# Side-chain swaps in a nanobody against an Alba-like protein

The target is an Alba-like domain-containing DNA/RNA-binding protein from the ciliate Ichthyophthirius multifiliis.

Target sequence: MSEQQQNQRQQHNSSTINVSRTTTSRTIQTRIKGALNHHEKVTVSGIGSAVENVVQSVAELQQKKLVVIAKTTTNLANQQSQRQSHQLLVELTRGEEFKLGGNQQQEQN

Starting nanobody (VHH) sequence: QVQLQESGGGLVQAGGSLRLSCAASGSNSPFLVAGWYRQAPGKQREFVAISLLGAIVYAGSVKGRFTISRDNAKNTVYLQMNSLEPEDTAVYYCNVWVNGNRYWGQGTQVTVSA

The two are predicted to dock like this:
């Protein structure tokens, strides 16, 4: 496969982190930083009350200049009776203070 | 300590408009994040509109009808609500992130009658 075809496949399907209502901001931030070591773009997704945790974790990383928001998307989670559960997807790229490889040591703390 | 005060709620007929305000006191720093959430009786709280750094997002059910805006000089965030429907009836809460902390308002009631 050509190098261009491989890049398109990676860009298409390799960078989504799904967040539940109970996933802590610290855990979300660690997963985002880890994923950004391997991908140029990482999408973080939350539904319903999990959106609050997505927003908090992204904001904290933005304050540290570790991420930049590239795109946001909202959807209705129309799976059956949950009606009006809204999904937020935030696509992130590395910010100016992000250092490749430097985030791996935080996992031991 | 930051305190948030929502105002502008009330009773309105379907098709009407309201403008909610959320004023912060106790901080001179601009909001990193500001947003509006709502909770209808017997339901879970859901986001309505969120102003992130570099992005504004709306819940699909309010997109095109509601507009979030900020006045950083007044430390205030607004929600302009047009074409109101009975399904918009809820307590509306503002939420802000400033100086590393997240704060919630006490809520303002919006009631939309048919």
């Amino acid at each position: 496969m050509s190098e261009q075809q491989q890049n398109q496949r990676q860009q298409h399907n390799s960078s989504t982190i799904n967040v539940s209502r109970t996933t802590t901001s610290r855990t979300i931030q660690t997963r985002i930083k880890g994923a950004l070591n391997h991908h140029e773009k990482v999408t973080v997704s939350g539904i319903g009350s999990a959106v609050e945790n997505v927003v908090q974790s992204v904001a904290e990383l933005q304050q540290k200049k570790l991420v930049v928001i590239a795109k946001t998307t909202t959807n209705l989670a129309n799976q059956q009776s949950q009606r009006q559960s809204h999904q937020l997807l935030v696509e992130l790229t590395r910010g100016e203070e992000f250092k490749l490889g430097g985030n791996q040591q935080q996992e031991q703390n | 300590q930051v305190q948030l005060q929502e105002s502008g709620g009330g009773l309105v007929q379907a098709g009407g408009s309201l403008r909610l305000s959320c004023a912060a006191s106790g901080s001179n720093s601009p909001f990193l994040v500001a947003g509006w959430y709502r909770q209808a009786p017997g339901k879970q709280r859901e986001f309505v509109a969120i102003s992130l750094l570099g992005a504004i997002v709306y819940a699909g059910s309010v997109k095109g009808r509601f507009t979030i805006s900020r006045d950083n000089a007044k430390n205030t965030v607004y929600l302009q609500m047009n074409s109101l429907e009975p399904e918009d009836t809820a307590v509306y809460y503002c939420n802000v992130w400033v100086n590393g902390n997240r704060y919630w308002g006490q809520g303002t009631q919006v009631t939309v009658s048919a």

The site combines a helical stretch of the target, from Ser49 to Gln63, with strand residues including Ile69, Thr72, Thr74, His86 and Leu88. Numbering runs sequentially along each chain, rather than by an antibody scheme, and every swap is in the binder. All complexes here are modeled, so structures and outcomes alike are predictions, not measurements.

## R102G

Computationally, the binder carrying R102G binds far less favorably than the starting design, our first running best. Arg102, in CDR3, lies against target Glu52 and hydrogen-bonds to its backbone. With glycine, the binder cannot be placed reliably, plausibly because it loses a long polar anchor and gains loop flexibility.

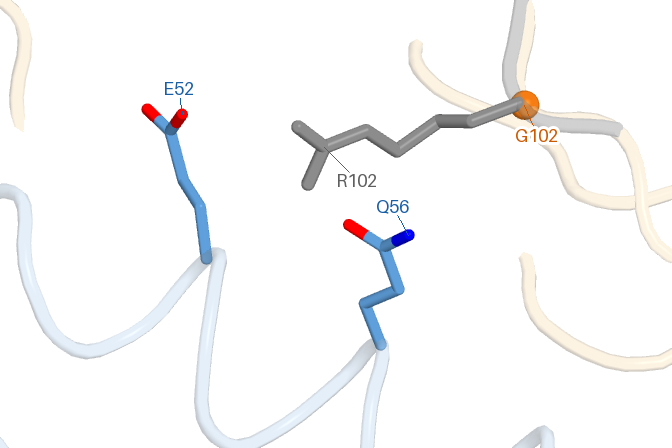
R102G, laid onto the earlier pose, with target Glu52 and Gln56; in close-ups the old side chain is gray, the new one orange and target residues blue. Throughout, dashed lines are the polar contacts of just the one model drawn; some don't hold up in repeat predictions, and the text doesn't count them.

## L52Y and A59Q

Under L52Y and A59Q, predicted affinity goes down sharply. In CDR2, Leu52 rests on target Val55 and Ile69. Tyrosine keeps these, reaches target Val58, and hydrogen-bonds to target Gln62 and the backbone of target Ala59. However, binder Gln59 loses alanine's contact with target His86, and binder Phe47, Leu53 and Ala55 also give up contacts. The larger side chains may disturb the surrounding fit.

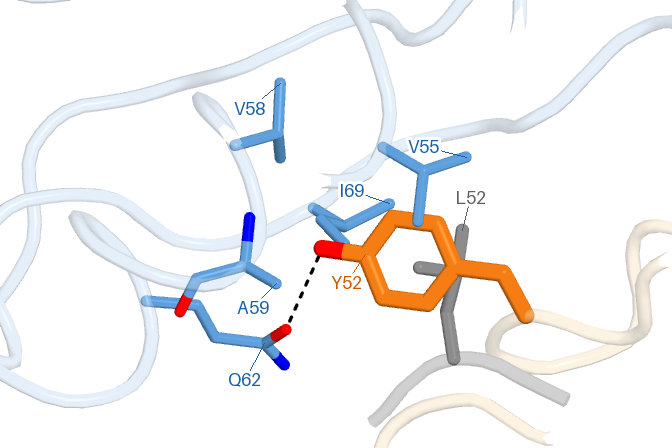
L52Y with target Val55, Val58, Ala59, Gln62 and Ile69.

## L32N, I50Y and G100W

The combination L32N, I50Y and G100W greatly weakens predicted affinity. Beforehand, CDR1's Leu32 touches target Ala59 and Gln63, CDR2's Ile50 touches target Val55, and CDR3's Gly100 has no stable partner. The mutant's position on the target is uncertain. Tyrosine may crowd the space beside Val55, but no swap is tested alone.

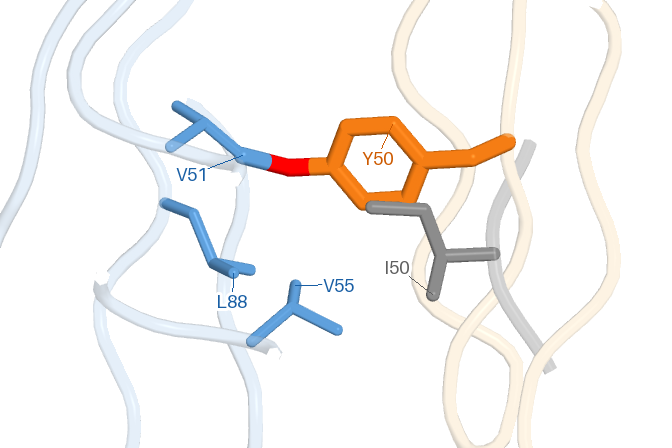
I50Y with target Val51, Val55 and Leu88.

## W97M

The predicted affinity of the W97M mutant comes out ahead, making it the running best. Trp97, in CDR3, contacts target Glu60. Methionine also reaches target Gln56 and Ala59, while framework Phe47 gains target Leu88. A slim side chain probably follows the helix surface better than a rigid double ring.

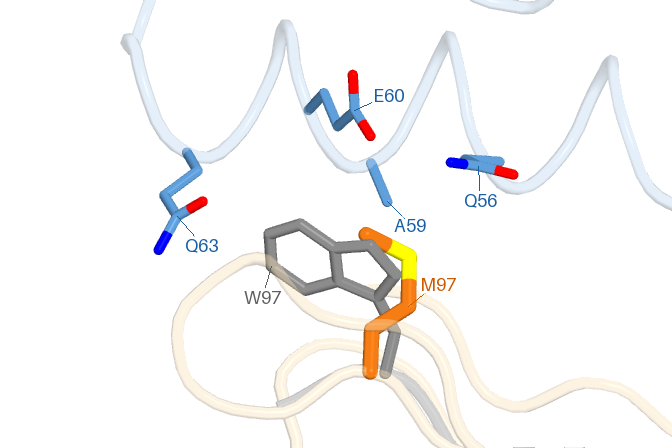
W97M with target Gln56, Ala59, Glu60 and Gln63.

## Y58W

Computationally, the Y58W binder compares unfavorably with the running best. Either residue at this CDR2 position hydrogen-bonds through its backbone to target Thr74. Nearby, target His86 trades its hydrogen bond with binder Ser61 for one with binder Glu46. These contacts do not clearly explain the decline.

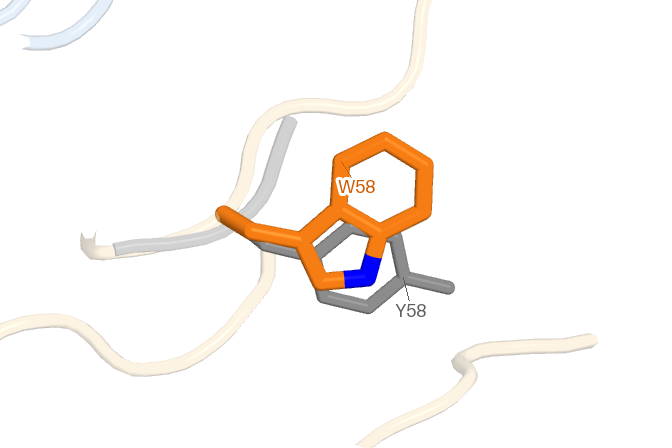
Y58W, with no target residue close enough to be drawn.

## L53G, G54E and M97W

Under L53G, G54E and M97W, modeled affinity goes down. In CDR2, Gly53 only grazes target Gln62, losing leucine's backbone hydrogen bond, and position 54 still has no stable partner. Trp97 retains target Gln56 but not Ala59 or Glu60. Binder Leu52 gains contacts, while Arg102 loses its bond to target Glu52. Since W97M helps alone, reversing it probably contributes.

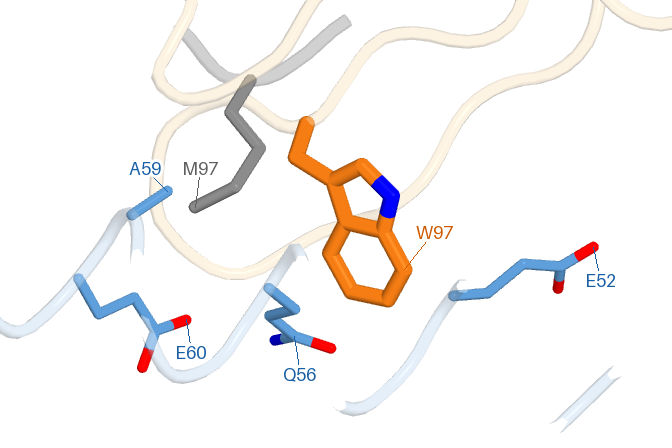
M97W with target Glu52, Gln56, Ala59 and Glu60.

## L53E

L53E leaves predicted affinity about as it is, so Leu53 stays. Glutamate preserves the backbone hydrogen bond to target Gln62, and binder Glu46 gains a bond to target His86. A main-chain interaction can survive a big change in side-chain chemistry, which likely explains the tolerance.

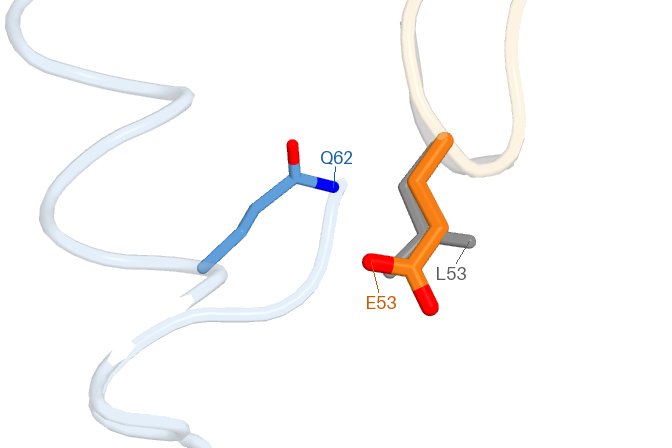
L53E with target Gln62.

## L32D and A59P

The mutant with L32D and A59P comes out ahead in predicted affinity and becomes the running best. Asp32 only brushes target Gln63, giving up leucine's hold on it and on target Ala59. Binder Pro59 meets target His86, as alanine does. The contacts do not explain the gain; proline might stiffen CDR2, but its effect is not isolated.

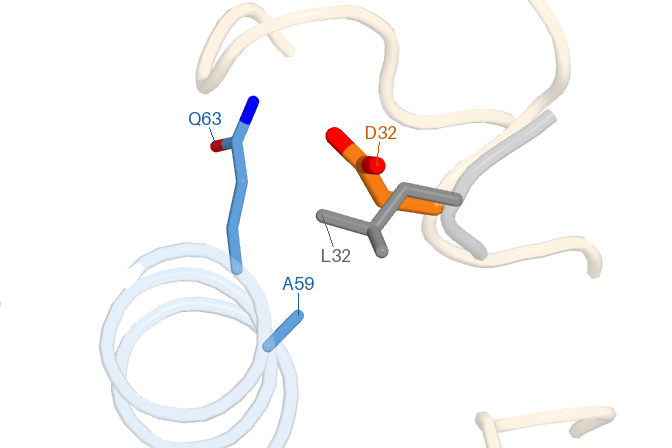
L32D with target Ala59 and Gln63.

## D32N, L53I and N99S

Computationally, the binder carrying D32N, L53I and N99S binds comparably to the running best, which stands. Asn32 loses aspartate's faint contact with target Gln63. Ile53 keeps the backbone bond to target Gln62 and also leans against it. In CDR3, Ser99 skims target Gln63 just as asparagine does. These small changes appear peripheral.

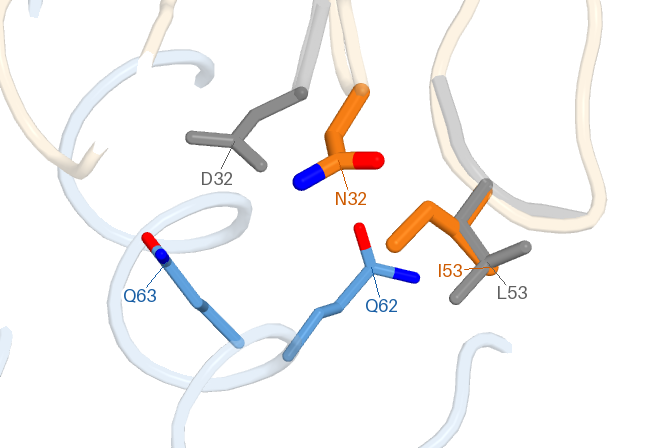
L53I and D32N with target Gln62 and Gln63.

## N99S

Under N99S alone, expected affinity holds steady, and Asn99 stays. Both small polar side chains hardly reach target Gln63, so there seems little to gain or lose.

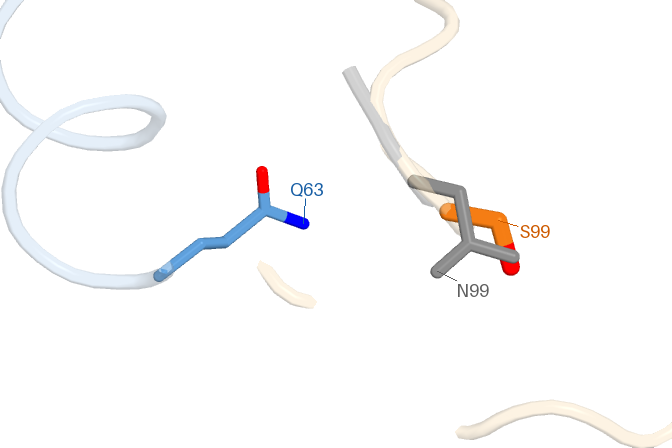
N99S with target Gln63.

## I50V, L53H and M97Q

Together, I50V, L53H and M97Q leave modeled affinity about unchanged and are not carried forward. Val50 still touches target Val55, and His53 keeps the backbone bond to target Gln62. Gln97 exchanges methionine's contacts with target Ala59 and Glu60 for contact with Gln56 and a hydrogen bond to its backbone. Binder Leu52 and Arg102 also gain contacts. Gains and losses may balance.

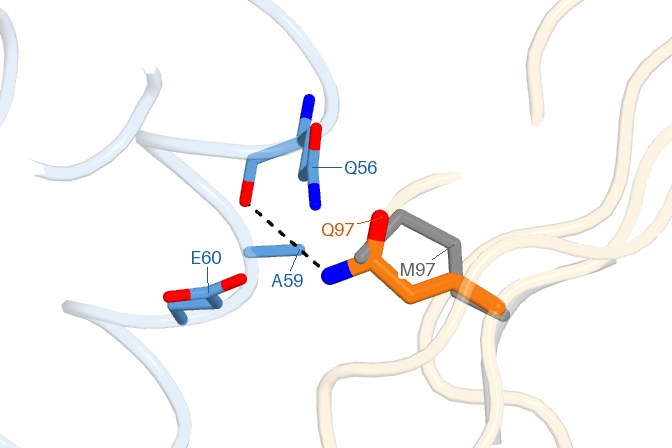
M97Q with target Gln56, Ala59 and Glu60.

## I50D, Y58L and R102V

The mutant with I50D, Y58L and R102V comes out far behind in predicted affinity. In the running best, Ile50 meets target Val55, Tyr58's backbone bonds to target Thr74, and Arg102 now lies along target Gln56 and hydrogen-bonds to it. No dependable binding geometry emerges for the mutant. A charge beside nonpolar Val55 and the loss of arginine are both plausible causes.

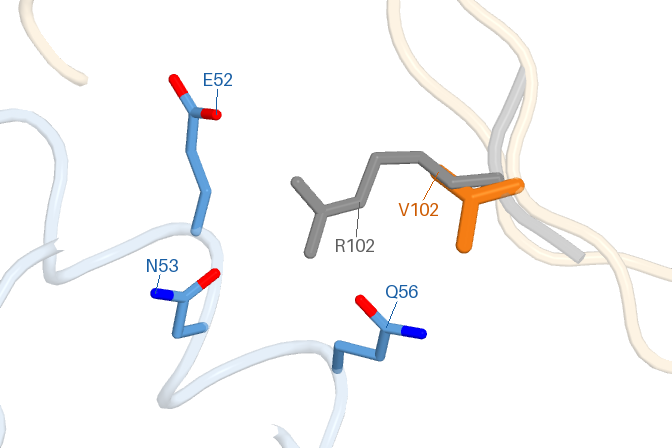
R102V, laid onto the earlier pose, with target Glu52, Asn53 and Gln56.

## D32L, V57A and R102N

Computationally, the binder carrying D32L, V57A and R102N compares very unfavorably with the running best. Leu32 restores firmer contact with target Gln63. In CDR2, however, Val57 sits against target Thr72 and Leu88, which alanine scarcely reaches, and Asn102 loses arginine's hold on target Gln56. Both shortened side chains may cost more than added contacts from binder Glu46 and Leu52 repay.

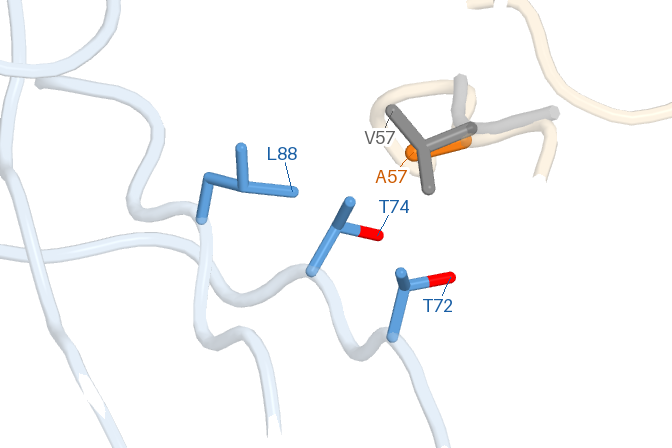
V57A with target Thr72, Thr74 and Leu88.

## M97H and R102N

Under M97H and R102N, predicted affinity goes down. His97 touches target Gln56 in place of methionine's partners, target Ala59 and Glu60. Asn102 only grazes Gln56, without arginine's hydrogen bond. Asparagine again looks too short here, though histidine may share the responsibility.

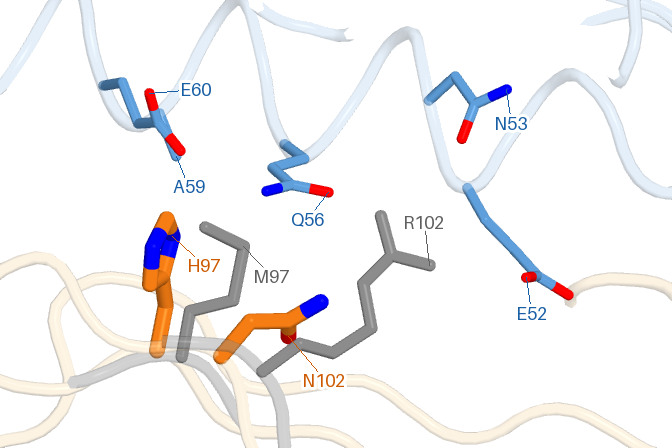
M97H and R102N with target Glu52, Asn53, Gln56, Ala59 and Glu60.

## I50V and L52S

Pairing I50V with L52S greatly weakens predicted affinity. Val50 keeps target Val55, but Ser52 loses leucine's contact with target Ile69. Binder Ala55 also leaves Ile69, and binder Val57 leaves target Leu88. New hydrogen bonds to target Ser49 and Asn53 apparently cannot replace this nonpolar packing. Because I50V is tolerated in an earlier combination, serine is the likelier cause.

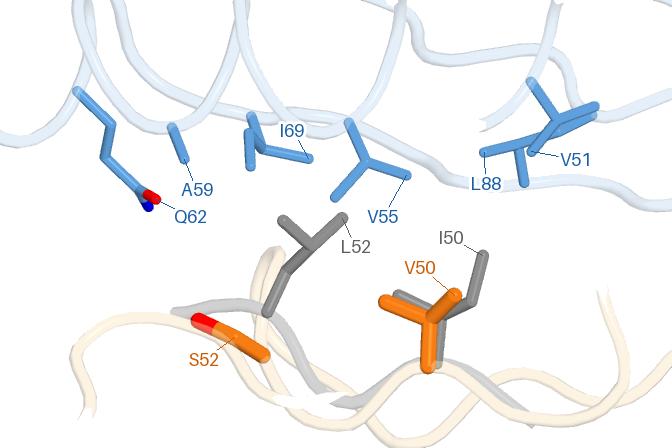
I50V and L52S with target Val51, Val55, Ala59, Gln62, Ile69 and Leu88.

## S29E, D32L and M97N

The mutant with S29E, D32L and M97N comes out ahead in predicted affinity and becomes the running best. Position 29, in CDR1, has no stable partner before or after. Leu32 meets target Glu60 and Gln63, where aspartate only brushes the latter. Asn97 replaces methionine's packing against target Ala59 and Glu60 with hydrogen bonds to Gln56 and Glu60, while binder Val33 and Leu52 gain target Ala59. A compact amide plausibly suits this polar part of the helix, but the swaps share the credit.

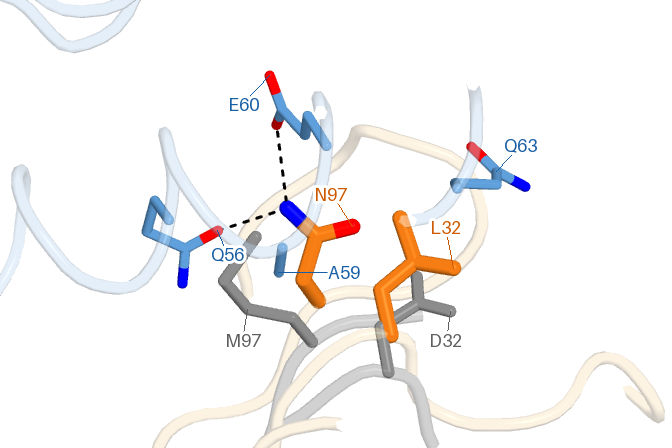
M97N and D32L with target Gln56, Ala59, Glu60 and Gln63.

## V33L

Computationally, the V33L binder performs comparably to the running best, so Val33 stays. At this CDR1 position, leucine keeps valine's contacts with target Val55 and Gln56 but loses target Ala59. The extra bulk seems to offer no advantage.

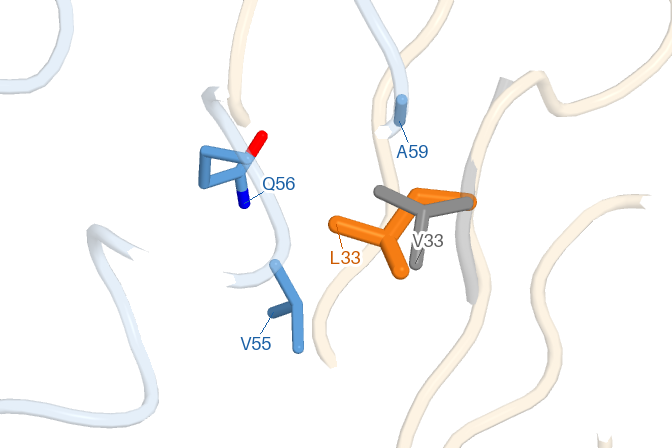
V33L with target Val55, Gln56 and Ala59.

## The overall best design

The best design is the mutant made by S29E, D32L and M97N. It differs from the start by S29E, A59P and W97N, with Leu32 restored. It is predicted to bind far better than the start, and its interface is modeled with confidence.

Final sequence: QVQLQESGGGLVQAGGSLRLSCAASGSNEPFLVAGWYRQAPGKQREFVAISLLGAIVYPGSVKGRFTISRDNAKNTVYLQMNSLEPEDTAVYYCNVNVNGNRYWGQGTQVTVSA

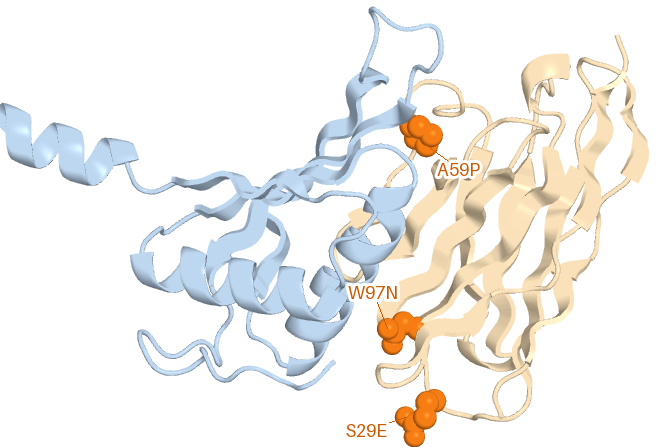
The final complex, with the target pale blue, the binder pale orange and side chains that differ from the start as orange spheres.

## What this target wants from a binder

The predictions favor medium-sized nonpolar side chains at binder positions 33, 50, 52 and 57, covering target Val55, Ala59, Ile69 and Leu88. Along the polar part of the target helix, they favor Arg102 near Asn53 and Gln56, and a slim, nonaromatic residue at binder position 97. The best design has asparagine there, bonding to target Gln56 and Glu60.

Binder Tyr58 and Pro59 hold the strand side, at target Thr74 and His86. Framework Phe47 also covers the strands, while Tyr37, Arg45 and Trp104 surround target Glu52, Arg45 through a salt bridge; these framework residues go untested. Binder positions 32 and 99 look more forgiving, as does 53 provided its backbone bond to target Gln62 survives.

The predictions argue against replacing Arg102 with shorter residues, or using tryptophan at binder position 58 or 97. With less certainty, since the evidence comes from combined swaps, they also disfavor tyrosine at 50 or 52, aspartate at 50, and shrinking 52 or 57.